The binder, a nanobody, covers a patch of a GIY-YIG domain-containing protein from Pseudomonadota. A strand crosses this surface, with helices and loops on either side that present a mix of aromatic, aliphatic and charged side chains. All structures and outcomes here are a structural model's predictions, plausible but untested by experiment.

Target sequence: MGIERIYFVYLLASRPFGTLYVGVTNDLIARSYDHRTGAIPGFTKKYGVHRLVWFEQHSSIETAMLREKRIKRWRREWKFNLIENTNRHWEDYYPRLLEAGWFAVRDSVGR

Starting binder: QVQLQESGGGLVQAGDSLRLSCAASGRLFEILVIGWFRQAPGKEREFVAASGDSTDYADSVKGRFTISRNNAKNTVYLQMNSLKPEDTAVYYCVATFGGPDYFRDIGTITKYWGQGTQVTVSS

Modelled complex:
Amino acid sequence: MGIERIYFVYLLASRPFGTLYVGVTNDLIARSYDHRTGAIPGFTKKYGVHRLVWFEQHSSIETAMLREKRIKRWRREWKFNLIENTNRHWEDYYPRLLEAGWFAVRDSVGR
Amino acid sequence: QVQLQESGGGLVQAGDSLRLSCAASGRLFEILVIGWFRQAPGKEREFVAASGDSTDYADSVKGRFTISRNNAKNTVYLQMNSLKPEDTAVYYCVATFGGPDYFRDIGTITKYWGQGTQVTVSS
Repeated sequence: MGIERIYFVYLLASRPFGTLYVGVTNDLIARSYDHRTGAIPGFTKKYGVHRLVWFEQHSSIETAMLREKRIKRWRREWKFNLIENTNRHWEDYYPRLLEAGWFAVRDSVGR
Repeated sequence: QVQLQESGGGLVQAGDSLRLSCAASGRLFEILVIGWFRQAPGKEREFVAASGDSTDYADSVKGRFTISRNNAKNTVYLQMNSLKPEDTAVYYCVATFGGPDYFRDIGTITKYWGQGTQVTVSS
């Protein structure tokens, strides 16, 4: 059978109330790892924006991309409110995702 | 995976109170927005309440229903007071990863659904 499609819109932060980055991915753990290790050149590497502070699960790339585009244009205060609604203390979610493992849809169809 | 198990449904009289519980499995409970939808016979599923750091309610239940959560027990509760026959429905516990602003919208973000618990309010 086919693999259920999973997409994530996510926010990275340098620190609470710090510099923010909005992205979309189909593999949240791998993408977060790449940001944290500096494997992705550009903004997040340059400014140390690595803490995964918010994410949202979508089953459609279209809705995920539209959501990302909208959030990118939001004022910083609105992005802070979005984060704090579910993550009041700006916890870095990456370690929890590693322990859970179930967000990484790499290849569940046998190799 | 998010697994949700509702309990607490039953048959009550109009004016009575009932408390629904939703136990969620997994290590990510505290990240989830968890809430309730309901479906009356012959009708579409409708939003009832959501709990994140802030709470949200459908207009039809404001002031009568209260959502709360106990992170130590990985459980969300829906306290339903002053029940009316119109509240008769199957109540579903629902969980999402993401901002609560899309929780009300049944189709936009991925939702994890419980099996449902029947609430029947007789006049």

Numbering runs sequentially along each chain and follows no antibody scheme. Each variant is compared with the template, the best design up to that point.

## Position 102

What does Y102V do in the binder's CDR3? Predicted affinity increases, and the variant becomes the template. Like tyrosine, valine rests against the target's helical R67, so that contact needs no large ring. Binder P100 also gains packing on target L82, while binder L28 loses target L97. The smaller side chain may let the loop settle more comfortably.

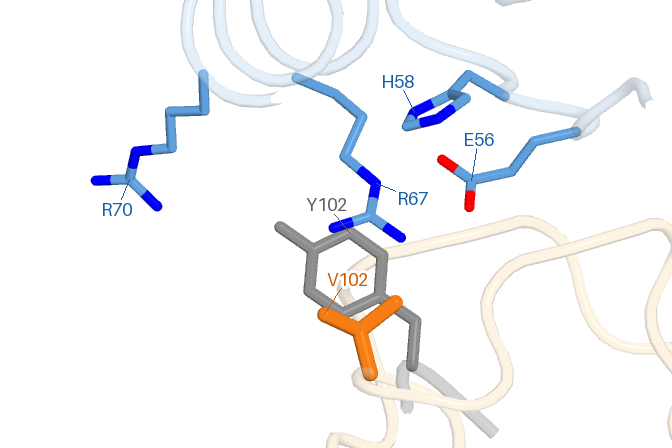
Y102V near target E56, H58, R67 and R70, with the old side chain gray, the new one orange and target residues blue. These views use one predicted model apiece and draw its polar contacts as dashes; a bond that most other predictions lack is treated as absent in the text.

## Position 109

How does I109V, also in CDR3, compare? The score is about level, so the template stays. Isoleucine lies against target E56 and H58, whereas valine, a carbon shorter, reaches only E56. The backbone hydrogen bond from binder G98 to target F55 and the packing of binder P100 on target L82 also go, apparently at little cost.

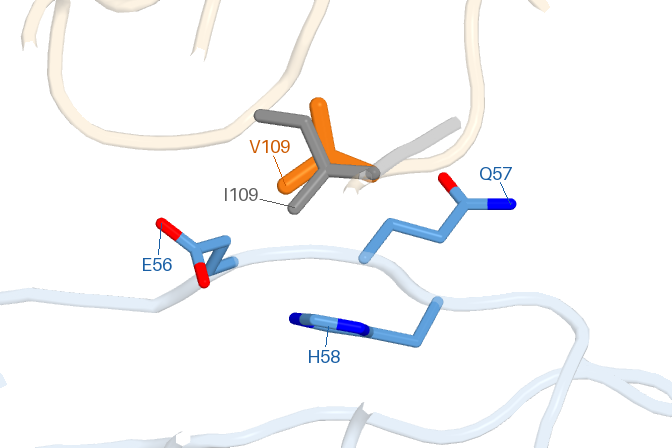
I109V with target E56, Q57 and H58.

## Position 54

Does S54T in CDR2 make a difference? Predicted affinity is essentially unchanged, and serine is kept. Both side chains only graze target N85, so threonine's extra methyl probably has little to press against.

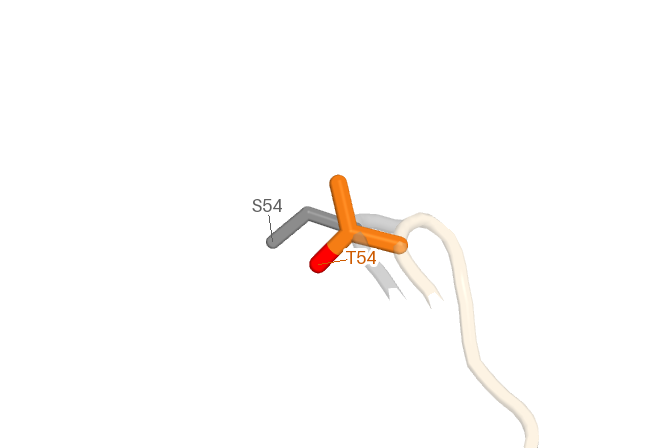
S54T, with no target residue close enough to be drawn.

## Position 112

What follows from Y112S at the end of CDR3? The variant is far inferior by the score. Tyrosine lies against target Q57 and hydrogen-bonds to it, while serine holds no steady contact. The pose shifts, and binder P100 loses target L82. Serine retains a hydroxyl but presumably lacks the reach to use it here.

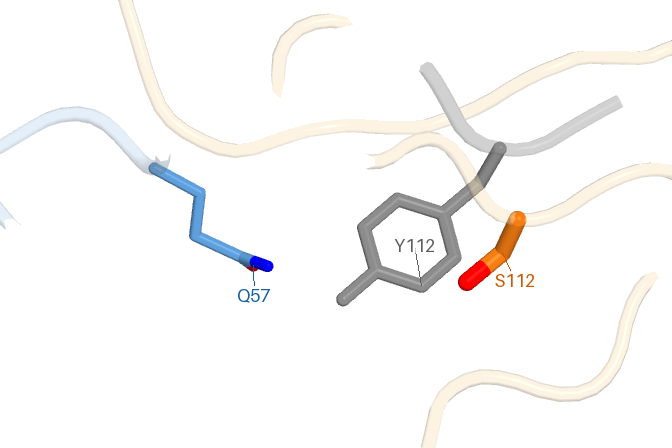
Y112S beside target Q57.

## Positions 97 and 98

Can CDR3 take F97M/G98I? Predicted affinity decreases sharply, and the model cannot place the binder reliably. In the template, F97 packs against target F55 and W102, and the backbones of F97 and G98 pair with target Q57 and F55. Losing the ring or crowding the strand could each be harmful, and this variant cannot separate them.

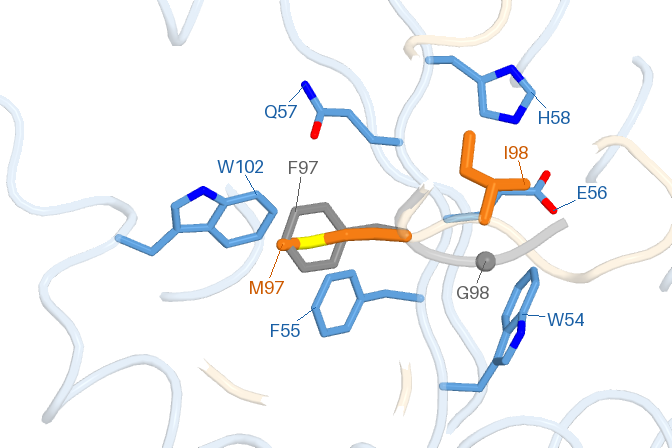
F97M/G98I laid onto the earlier design's pose, with target W54, F55, E56, Q57, H58 and W102.

## Positions 53 and 100

What comes of pairing CDR2 and CDR3 swaps in D53H/P100L? This variant is superior by the score, and both swaps enter the template. Aspartate only leaned on target N85, whereas histidine adds a backbone hydrogen bond to it and packs against target R88 too. Leucine keeps proline's contact with N85 but gives up target L82. Binder S54 now hydrogen-bonds to N85, and binder L28 regains target L97. A closer fit around N85 may explain the gain, though neither swap can be credited alone.

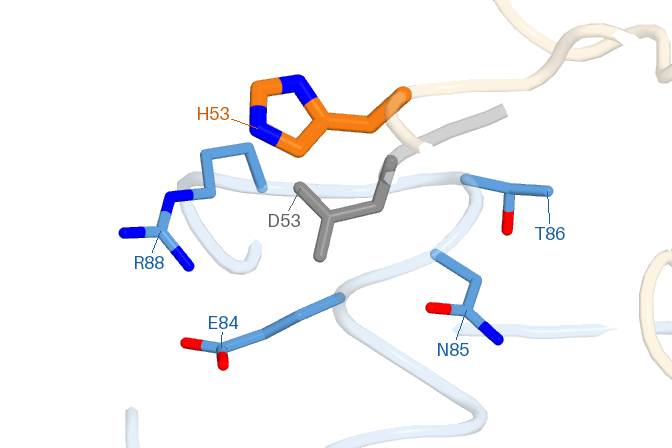
D53H, with the old binder laid onto the new pose, near target E84, N85, T86 and R88.

## Position 97

How does the binder fare with F97S? Predicted affinity decreases steeply. Serine still touches target F55 and hydrogen-bonds to the backbone of Q57, but it loses W102. A small polar group probably cannot fill the space between these aromatic side chains, and a new hydrogen bond from binder T108's backbone to target H58 does not compensate.

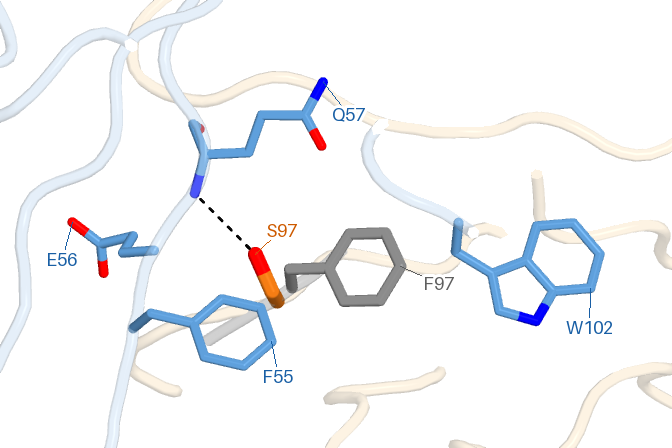
F97S with target F55, E56, Q57 and W102.

## Position 101

What happens with D101T in CDR3? By the score it is inferior to the template. Aspartate forms a salt bridge with target R67, although it also sits near the like-charged E56. Threonine merely brushes target R67 and N85, while binder T108 gains its bond to target H58. The salt bridge seems to be worth more than relief from the repulsion.

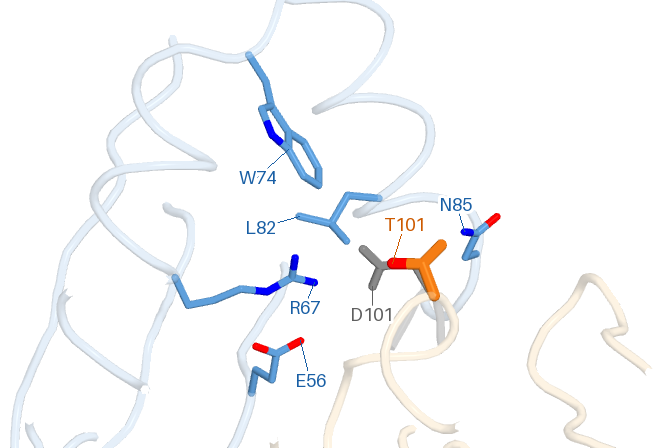
D101T among target E56, R67, W74, L82 and N85.

## Position 97 with valine

Where does F97V leave the design? It is far inferior by the score. Valine packs on target F55 and Q57 and keeps the backbone pairing with Q57, yet falls short of W102. Binder G98 loses its bond to target F55, although T108 gains one to target H58. Being hydrophobic appears insufficient without the ring's size and shape.

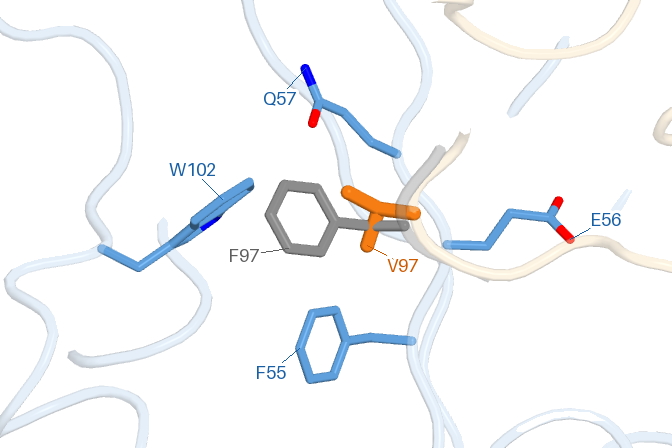
F97V with target F55, E56, Q57 and W102.

## Position 98

What is the effect of G98K? There is a large decrease in predicted affinity, and no dependable pose emerges. The binder's glycine lies against the target strand, hydrogen-bonding to the backbone of F55. As with the earlier variant carrying isoleucine here, the likely trouble is a lack of room for a side chain.

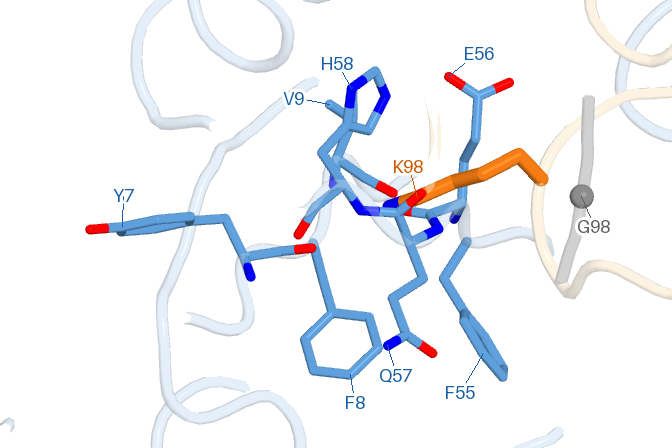
G98K laid onto the earlier design's pose, with target Y7, F8, V9, F55, E56, Q57 and H58.

## Positions 31 and 99

How does I31W/G99N, spanning CDR1 and CDR3, turn out? The score marks it as far inferior. Tryptophan keeps isoleucine's contact with target Y93 but trades F55 for R96 and L97. Asparagine touches target L82 and hydrogen-bonds to N85, without the bond that glycine's backbone made to E56. Binder G98 loses target F55, and binder L28 loses target A100. Either larger residue may be pushing the binder off the strand.

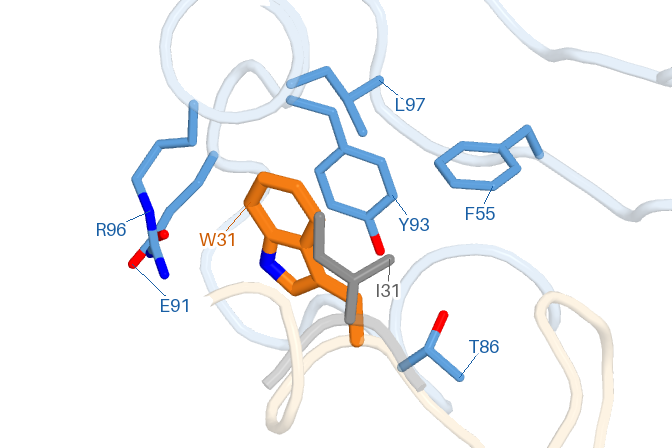
I31W with target F55, T86, E91, Y93, R96 and L97.

## Positions 31 and 112

What about I31L/Y112E? Predicted affinity decreases. Leucine preserves the packing on target F55 and Y93, but glutamate makes no lasting contact in place of tyrosine's hold on Q57. Binder G98 loses its bond to target F55, and binder D101 is no longer close to target E56. The missing tyrosine is the likelier cause, given the Y112S result, though the swaps are not separated.

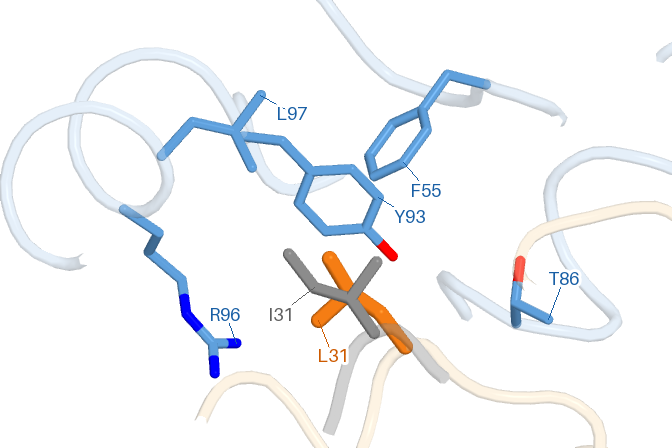
I31L with target F55, T86, Y93, R96 and L97.

## Positions 97 and 100

What does F97L/L100I bring to CDR3? The variant is inferior by a wide margin in the score. The binder's new leucine touches target F55, Q57, W102 and F103 and keeps the backbone pairing, while isoleucine still rests on N85. Binder T108 gains its bond to target H58, but binder G98 loses target F55 and binder L28 loses target L97. These contacts do not readily explain so large a drop. A flat ring may fit better at 97, though L100I could contribute.

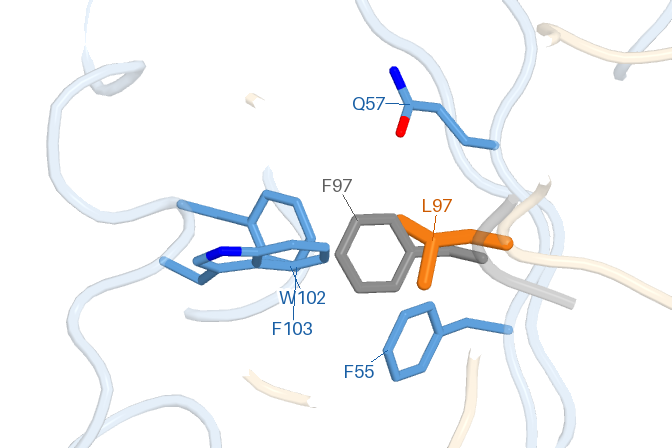
F97L with target F55, Q57, W102 and F103.

## Position 99

Is G99Y tolerated in CDR3? Predicted affinity decreases greatly, and the model finds no convincing placement. Glycine's backbone hydrogen-bonds to target E56. A bulky ring may not fit there, or the loop may need glycine's flexibility, and either reading agrees with the variant carrying G99N.

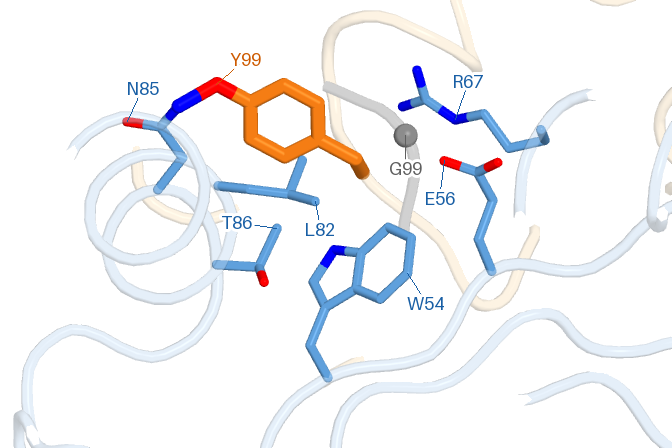
G99Y laid onto the earlier design's pose, with target W54, E56, R67, L82, N85 and T86.

## Positions 53 and 110

How does H53R/T110I, in CDR2 and CDR3, measure up? Predicted affinity increases, and both swaps are carried forward. Arginine keeps histidine's contacts and adds hydrogen bonds to target N85 and the backbone of E84, despite lying near the positive R88. Isoleucine gives up threonine's hydrogen bond to the backbone of target S59, but keeps the pairing with Q57 and spreads its packing to I6, H58 and S59. Binder T108 gains its bond to target H58, while binder Y112 stops packing on Q57. The added bonds, the broader packing or both could account for the gain.

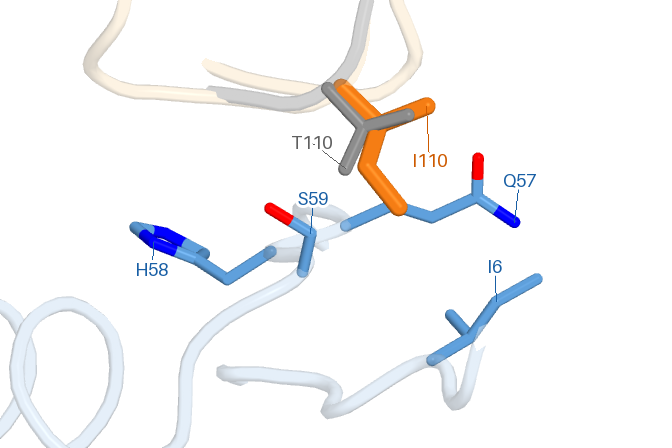
T110I with target I6, Q57, H58 and S59.

## Positions 97 and 109

What results from F97Y/I109V? It is far inferior by the score, and the template stands. Tyrosine makes the same contacts as phenylalanine with target F55, Q57 and W102, and valine still touches E56 and H58. In CDR1, R27 moves its hydrogen bond from the backbone of target E99 to that of A100 and gains W102, while L28 trades target A100 for R96. The contacts leave the size of the loss unexplained. Since I109V was neutral on an earlier template, suspicion falls on the added hydroxyl, which may be awkward to bury.

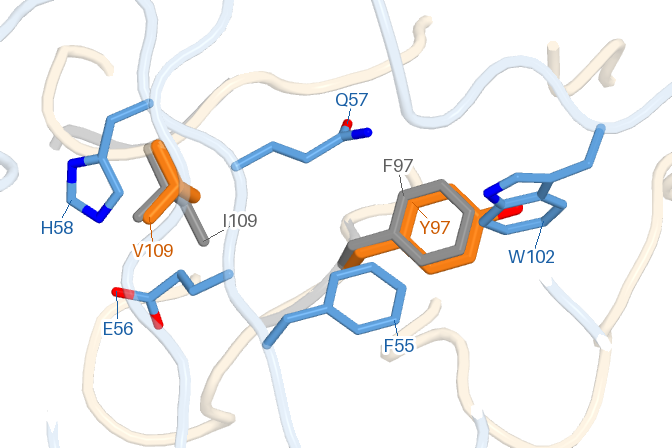
F97Y/I109V with target F55, E56, Q57, H58 and W102.

## The resulting design

The best design overall carries D53R/P100L/Y102V/T110I relative to the start. It is far superior to that start by the score, and its interface is predicted with confidence.

Final binder: QVQLQESGGGLVQAGDSLRLSCAASGRLFEILVIGWFRQAPGKEREFVAASGRSTDYADSVKGRFTISRNNAKNTVYLQMNSLKPEDTAVYYCVATFGGLDVFRDIGTIIKYWGQGTQVTVSS

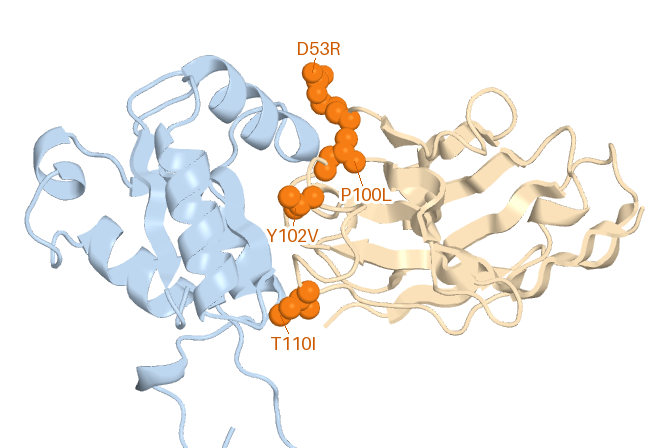
The whole final complex, with the target pale blue, the binder pale orange and side chains that differ from the start as orange spheres.

## What this target wants

The predictions favor a CDR3 that lies close along target F55 to H58. At binder position 97 they favor phenylalanine, set against target F55 and W102, followed by glycines at 98 and 99 whose backbones bond to the strand. They also favor aspartate at 101 opposite target R67, and tyrosine at 112 to reach target Q57.

Around this core, the modelled interface prefers valine to tyrosine at binder position 102. Arginine at 53 near target E84 and N85, leucine at 100 and isoleucine at 110 belong to the favored design, though each arrives with another swap. In CDR1, L28 and I31 supply hydrophobic packing and E30 forms a salt bridge with target R96, but none is tested alone. Conservative swaps at binder positions 54 and 109 matter little.

The predictions argue against replacing binder F97, even with a close relative, adding side chains at 98 or 99, neutralizing D101, or giving up the tyrosine at 112.